The target was a BclA C-terminal domain-containing protein from the Bacillaceae, and the binder was a 91-residue minibinder.

Target sequence: MHDKEKDCKCRVVPPPPQGPPGKQGPQGPMGPQGPMGIPGIPGSALGFCEIFNISQQITTPMSGDLVMLPDLGPCEGFATTMPTNNEIMIPATGFYQITYSIDVSLGQGDMLVFRVLINGNGLSKSQSVSQSDGAGMNSSRTTVSRTMLQDLNMGDTIEVEVVNATLTGQNGYLFPVLDIIRYT

Starting binder sequence: GKEVIKIIEELLYEFAELFSKGEPLAYSRVLRKIMKLLRKYIPEYNIYFNKKEERFYVVNKRGEIVSSVPYEVVLNRKAEEEVREFLKVLQ

Structure prediction before any mutation:
Amino acid sequence: MHDKEKDCKCRVVPPPPQGPPGKQGPQGPMGPQGPMGIPGIPGSALGFCEIFNISQQITTPMSGDLVMLPDLGPCEGFATTMPTNNEIMIPATGFYQITYSIDVSLGQGDMLVFRVLINGNGLSKSQSVSQSDGAGMNSSRTTVSRTMLQDLNMGDTIEVEVVNATLTGQNGYLFPVLDIIRYT
Amino acid sequence: GKEVIKIIEELLYEFAELFSKGEPLAYSRVLRKIMKLLRKYIPEYNIYFNKKEERFYVVNKRGEIVSSVPYEVVLNRKAEEEVREFLKVLQ
């Protein structure tokens, strides 16, 4: 088939055009806030995709669960109709930035450990540990975030895993977000 | 093989039941079981559920949808032949 336009049904979305950086002065198209990093290579599309959870309810996970990320944020250059299974599928082999940010609610002695999974395999450098000593309060609230750079292949899946959940009461996490930015 | 596809089919029925009951942690765990089986035995494909559309999709490594079925078809094993047709691409 030599048609240049593929039918829009069930296809990987082409990479988005290079958007202008945000936060510059007025006039001209104000593109979305770009990453604070190196612009994409000319002739290669810059892509990005975000999944998150808007719920204000604390999720109390067990060890081994995936972080629940049912909401789709900005997503260009990744499949726009791709179903969300708490993961993002990588559309093309290239160099990527992966960021997650999660609020945690921890009682005395509680611990949450997160990491990124690539095709179900743990990425050690992505691991974060949150633990509360608890000082007379029922729970403490904080935010944990990790950013990493990674070569990825087309078809790789990116997820966030709860590696360890040692929790009391209705503690756990909320407001998780996973962002992926394609540089090459 | 065929045995893995039958296990996946049964897990889809379980997922649909749990989703109908509003059990998000439970159905997320079932979906992860399906995804782990596919990753191990049929890595050419994944099965996704779109919560907003209430549809299941089979997706290839390029992210292309190659099969789909509505959640309601899966619920309560109402149309098992349609579910098996949905899964046929995995064979």

The site was a patch of loops and strands carrying the target's acidic D65, E87, E159 and E161, with the nonpolar M62, L66, M68 and P83 nearby. The binder met it mainly with its second helix and its first strand, where I47 and F49 made backbone hydrogen bonds to the target's N85. All complexes described here were modelled, so every binding outcome is a prediction rather than a measurement. Each design was built on, and compared with, the best one so far, called the reference.

The first design, P24W/N50I, replaced a helix proline that grazed the target's M68 and a strand asparagine that lay against its P83. It scored below the reference. W24 reached the target's N53, S55, M68 and P70, but the binder shifted, and I50, Y48 and Y57 all lost touch with P83. The bulky indole may have gained its contacts at the expense of the strand's seating.

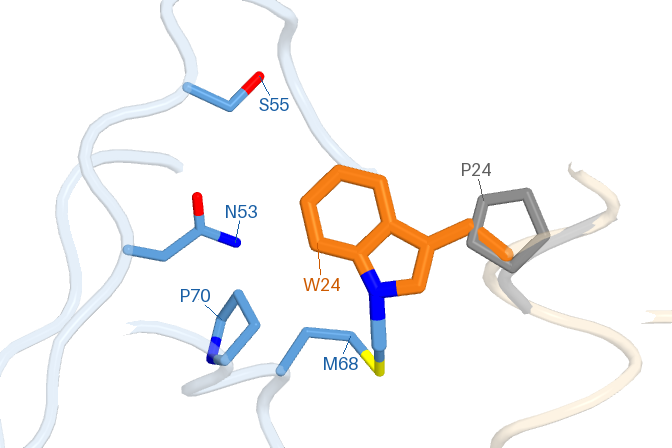
P24W with target residues N53, S55, M68 and P70, the old side chain in gray, the new in orange and the target in blue. Dashes in these pictures mark polar contacts in a single prediction; the text goes by what most predictions agree on, which may be fewer bonds.

In R29Y/L31I/N46Q, the outgoing arginine had lain against the target's M62 and formed a salt bridge with D65. The binder's L31 had rested on N85, and its N46 had only brushed E87, M89 and T157. The predicted effect was strongly negative, and no reliable binding mode emerged. Tyrosine cannot supply the charge that paired with D65, which is one plausible cause.

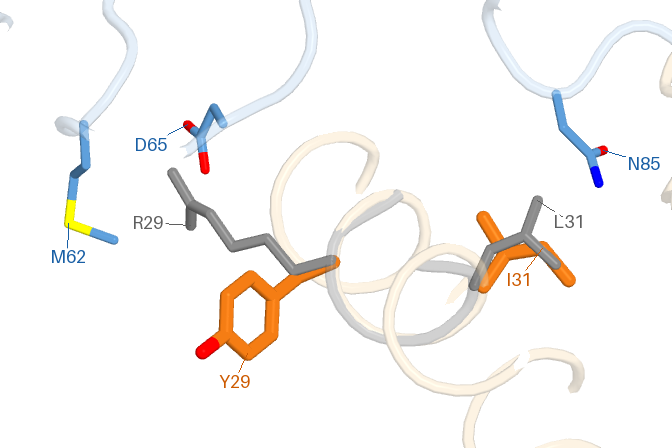
R29Y and L31I overlaid on the reference pose, with the target's M62, D65 and N85.

R32I/F49W/V59W/E64W altered a well-connected arginine, which had hydrogen-bonded to the backbone of the target's G64, covered L66 and paired with E161. The binder's F49 had bonded to N85 through its backbone, V59 had skimmed M89, and E64 had no lasting contact. Predicted affinity was far lower, with the binder's placement left uncertain. Isoleucine can make neither of the arginine's polar interactions, although the added tryptophans may also have been hard to accommodate.

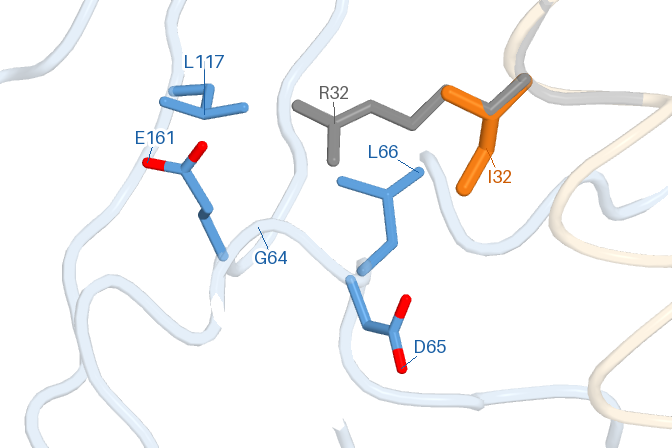
R32I overlaid on the reference pose, with the target's G64, D65, L66, L117 and E161.

L31R/R32L/Y48F changed the same arginine, the leucine resting on the target's N85, and a tyrosine that lay across P83, N85 and E87 and hydrogen-bonded to the last. This design scored far below the reference and could not be placed reliably. An arginine one position earlier points elsewhere on the helix and probably could not stand in for R32, while phenylalanine lacks the hydroxyl suited to E87.

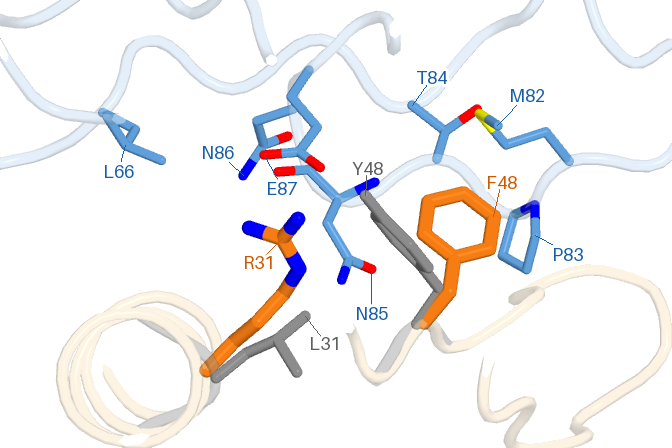
Y48F and L31R overlaid on the reference pose, with the target's L66 and M82 through E87.

K61F/E64M concerned a binder loop, where K61 had lightly touched the target's M89, M154 and G155 and E64 had no steady partner. The modelled interface deteriorated. F61 only grazed G155, M64 found no partner, and the binder moved, bringing F49 onto T84 and taking Y57 off P83. The added hydrophobic surface apparently found little to bury itself against.

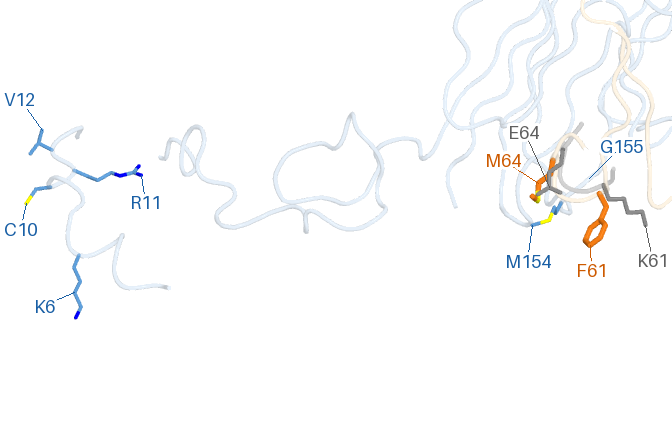
K61F and E64M with the target's K6, C10, R11, V12, M154 and G155.

R32K/M35K put lysines in place of the arginine facing the target's G64, L66 and E161 and a methionine lying on N85 and E87. Predicted affinity was higher, and this design became the reference. K32 kept the arginine's contacts, while K35 formed salt bridges with E87 and E159 and a hydrogen bond to the backbone of N85. The binder's N46 also bonded to E87, although Y48 and Y57 left P83. Placing a cation between the glutamates was the likeliest source of the gain, but neither change was tested alone.

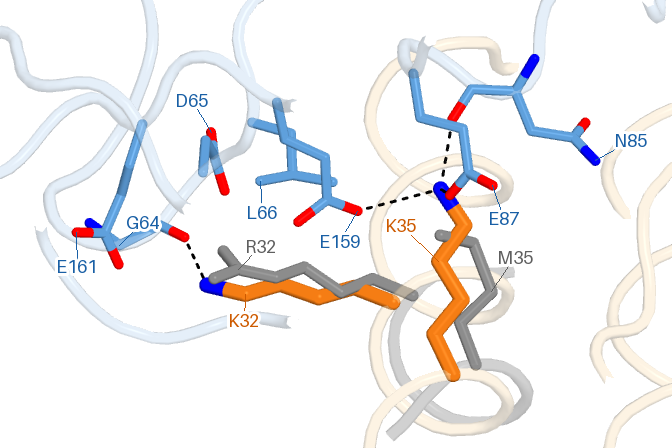
R32K and M35K with the target's G64, D65, L66, N85, E87, E159 and E161.

R29D/L31M/R39Y replaced the partner of the target's D65, the leucine on N85, and an arginine that lay on N119 and G120, hydrogen-bonded to T157 and paired with E159. The design scored far below the new reference, with no dependable binding mode. Salt-bridging charges had been removed from both ends of the helix face, and D29 would be expected to repel D65.

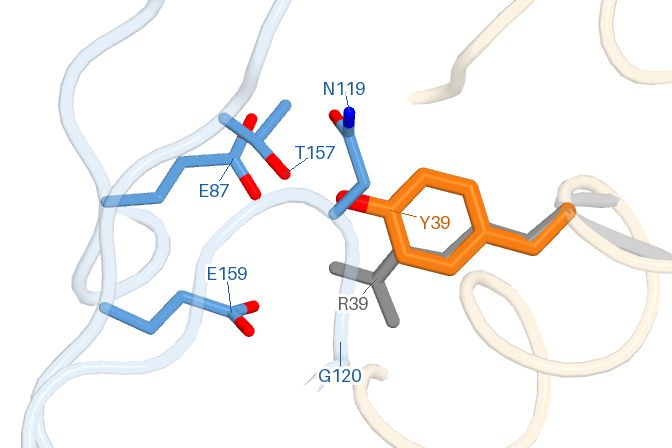
R39Y overlaid on the reference pose, with the target's E87, N119, G120, T157 and E159.

L25V/L31K/K35Y changed the leucines on the target's M68 and N85, together with the lysine bridging E87 and E159. The predicted effect was strongly negative, and the complex was too uncertain to yield contacts. Tyrosine would leave the glutamates without their lysine, and the shorter valine might not reach M68.

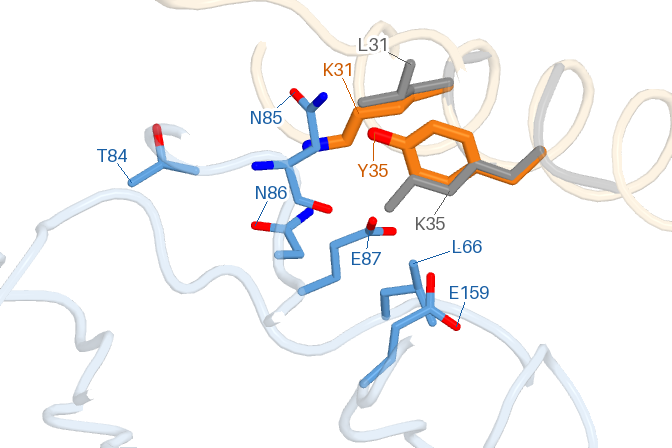
K35Y and L31K overlaid on the reference pose, with the target's L66, T84, N85, N86, E87 and E159.

L25I/K32R/V59F altered the leucine on the target's M68, the lysine at G64, L66 and E161, and the valine at the edge of M89. Predicted affinity fell sharply, and no trustworthy placement was found. Since arginine had been accommodated at position 32 in the starting design, suspicion fell more on the β-branched isoleucine in the helix or the larger ring at position 59.

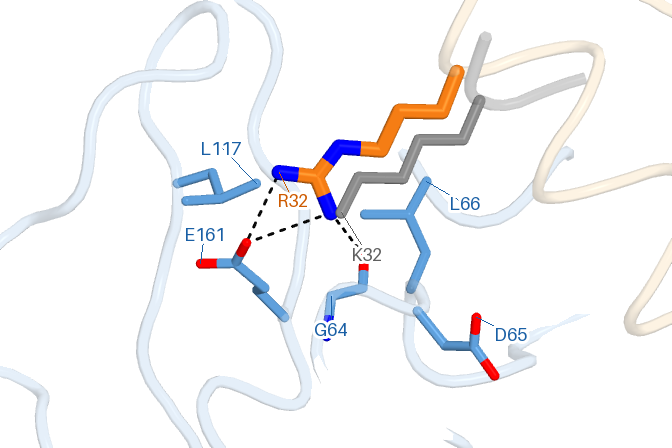
K32R with the target's G64, D65, L66, L117 and E161.

R29V/K32Y/R39N/K61Y replaced the binder residues paired with the target's D65, E161 and E159, along with the loop lysine near M89, M154 and G155. It scored far below the reference, without a credible bound arrangement. Stripping so much positive charge from a binder facing an acidic surface probably explained this, though no single position could be blamed.

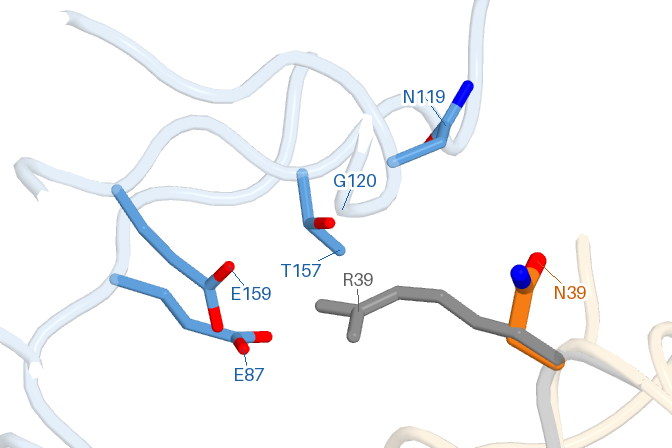
R39N overlaid on the reference pose, with the target's E87, N119, G120, T157 and E159.

In I7E/E23K/N46Y/K51P, the binder's I7 and E23 had no steady contacts, N46 had hydrogen-bonded to the target's E87, and K51 had just reached T84. The modelled interface improved, and all four changes were carried forward. Y46 lay against M89 and T157 and hydrogen-bonded to the backbone of G155, P51 settled on T84, and E7 and K23 stayed clear of the target. Tyrosine plausibly suited this spot because it combines a ring for packing with a polar tip, although its share of the gain was not isolated.

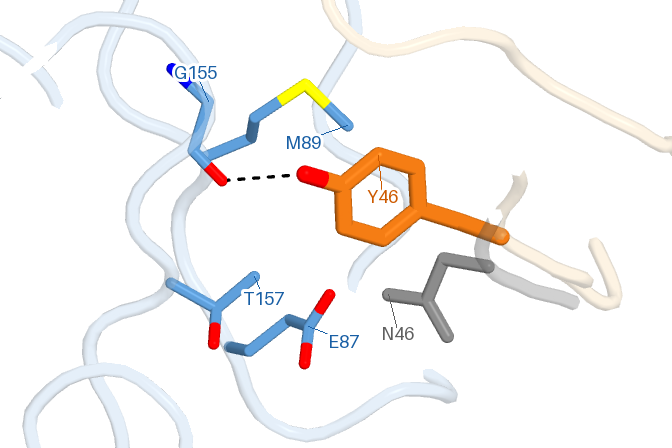
N46Y with the target's E87, M89, G155 and T157.

L31M/V66K exchanged the leucine on the target's N85 and a valine with no regular target contact. Predicted affinity was essentially unchanged, and the reference was retained. M31 rested on N85 as leucine had, K66 made no steady contact, and the binder's S28 gained a hydrogen bond to N86. Methionine thus seemed tolerable here, suggesting that the arginine replacements had been the problem in R29D/L31M/R39Y.

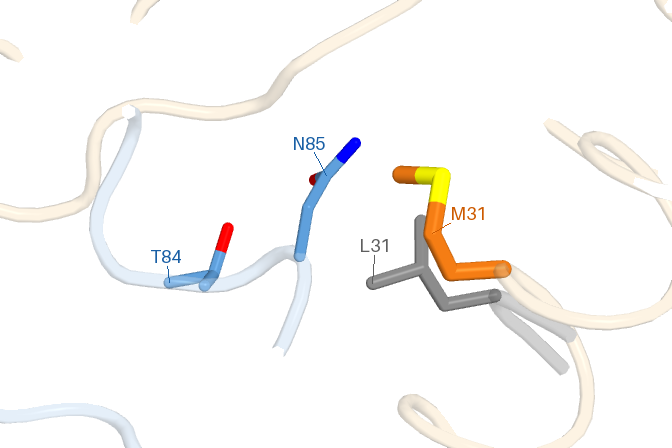
L31M with the target's T84 and N85.

P24D/R39G/K52V/I65V replaced the proline now lying on the target's M68 and the arginine that by this stage engaged E87, E159, T157, N119 and G120. The binder's K52 and I65 had no stable partners. The predicted effect was strongly negative, leaving the binding mode unresolved. Glycine removes the arginine's side-chain interactions and tends to destabilize a helix, making R39G the most likely cause.

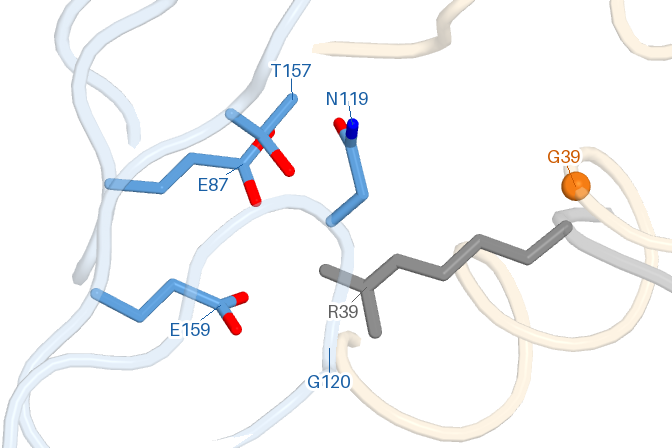
R39G with the target's E87, N119, G120, T157 and E159.

K35R/K52L changed the lysine that bonded to the backbone of the target's N85 and bridged E87 and E159, plus a loop lysine off the interface. The modelled interface deteriorated markedly. R35 kept the salt bridges but lost N85, and L52 found no partner. The binder shifted, gaining contacts with N86 and P83 but losing the hydrogen bonds from I47 to N85 and from Y46 to G155, as well as P24's contact with M68. Charge alone seemed insufficient at position 35, where the larger guanidinium group may have displaced the neighbouring strand.

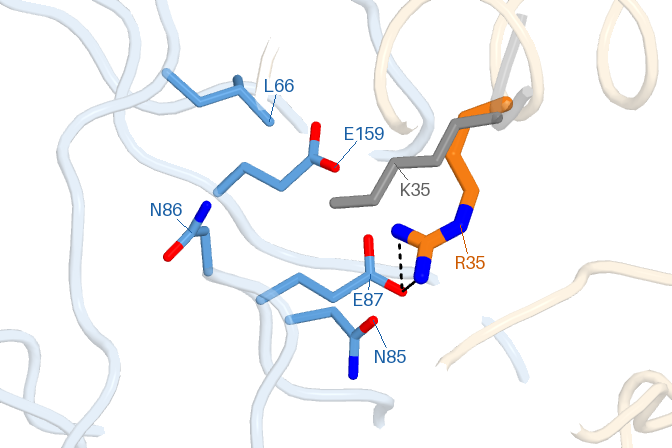
K35R with the target's L66, N85, N86, E87 and E159.

K32D/K35E/Y48W/V59L changed the lysine at the target's G64 and L66 and the lysine at N85, E87 and E159. It also replaced the tyrosine spanning M82, N85, E87 and M89 and the valine skirting M89. The design scored far below the reference, and its position on the target was indeterminate. Carboxylates facing the target's glutamates would be expected to repel them, which left the other two changes impossible to judge.

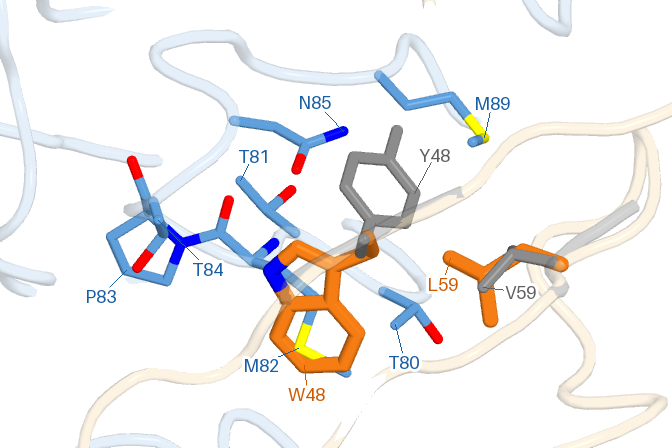
Y48W and V59L overlaid on the reference pose, with the target's T80 through N85 and M89.

L31M/E54K/G63A involved the leucine on the target's N85, a glutamate without steady contacts, and a loop glycine that brushed A79 and M89. The predicted effect was positive, and the design became the reference. A63 packed against M82, M31 only grazed N85, and K54 stayed off the target. The binder's S28 bonded to N86 and N50 met P83, while F49 and P51 lost T84 and K35 no longer packed against N85. Because L31M had earlier appeared in a neutral design, the alanine methyl group or the more positive net charge was the likelier contributor.

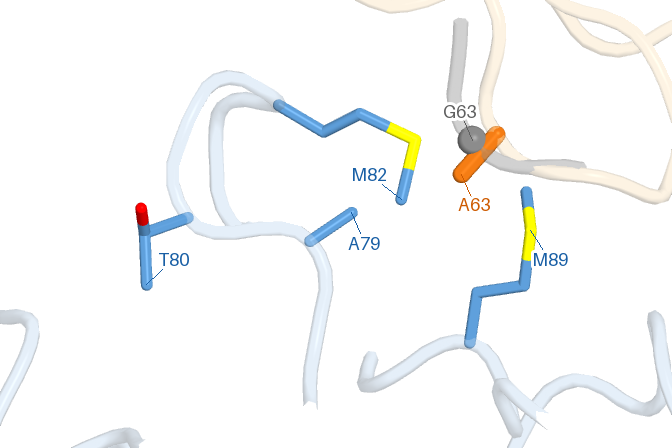
G63A with the target's A79, T80, M82 and M89.

K23E/K32R restored two starting residues, replacing one lysine with no steady contact and another that engaged the target's G64, L66 and E161. Predicted affinity was lower, so neither change was kept. R32 made the same contacts as lysine and E23 made none, so the contacts did not explain the decline. Extra negative charge near an acidic target, or a subtly poorer fit of arginine, might have been responsible.

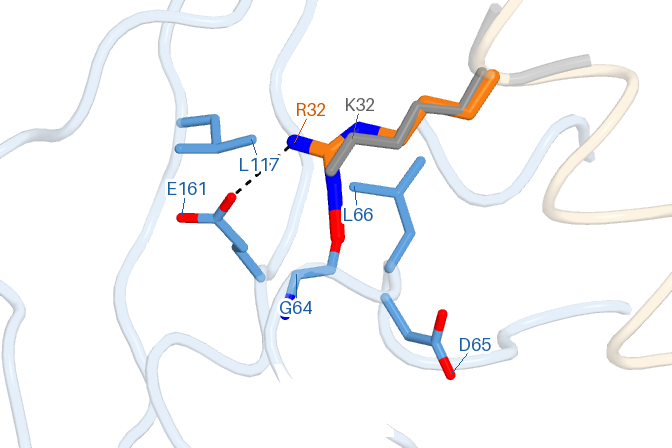
K32R with the target's G64, D65, L66, L117 and E161.

The best design overall was therefore the one produced by L31M/E54K/G63A. It carried I7E/E23K/L31M/R32K/M35K/N46Y/K51P/E54K/G63A relative to the starting binder, scored far above it, and had a confidently modelled interface.

Final binder sequence: GKEVIKEIEELLYEFAELFSKGKPLAYSRVMKKIKKLLRKYIPEYYIYFNPKEKRFYVVNKRAEIVSSVPYEVVLNRKAEEEVREFLKVLQ

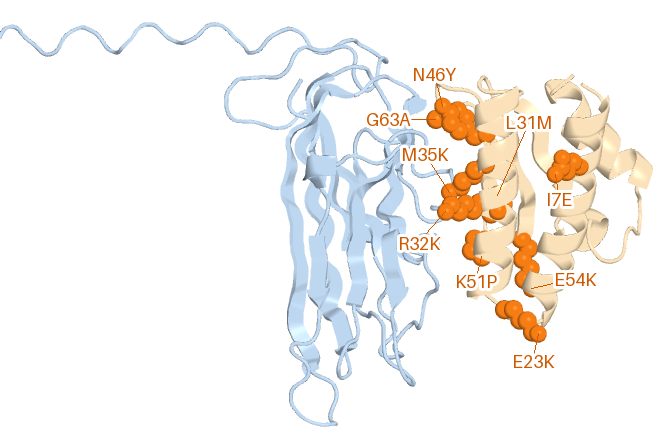
The whole final complex, with the target in pale blue, the binder in pale orange and side chains that differ from the start as orange spheres.

Taken together, the predictions favored a line of positive side chains along the binder's second helix: R29 against the target's D65, K32 at E161 and the G64 backbone, and K35 and R39 at E87 and E159. Lysine appeared to suit position 35 best, since it also bonded to the backbone of N85, while the evidence for lysine over arginine at 32 was weaker. On the first strand, the models favored preserving I47's backbone bond to N85, with tyrosines at 46 and 48 that packed on M89 and hydrogen-bonded to G155 and E87, respectively. Modest nonpolar side chains completed the interface, with L25 on the target's T59 and M68 and with V59 and A63 on its M82, while position 31 accepted leucine or methionine.

The predictions disfavored designs that neutralized or reversed the helix charges, introduced arginine at 35 or β-branched residues at 25, or added large aromatics at 24, 59 or 61. Because changes always came in groups, these preferences were inferences, best supported where charged side chains met the target's acidic residues.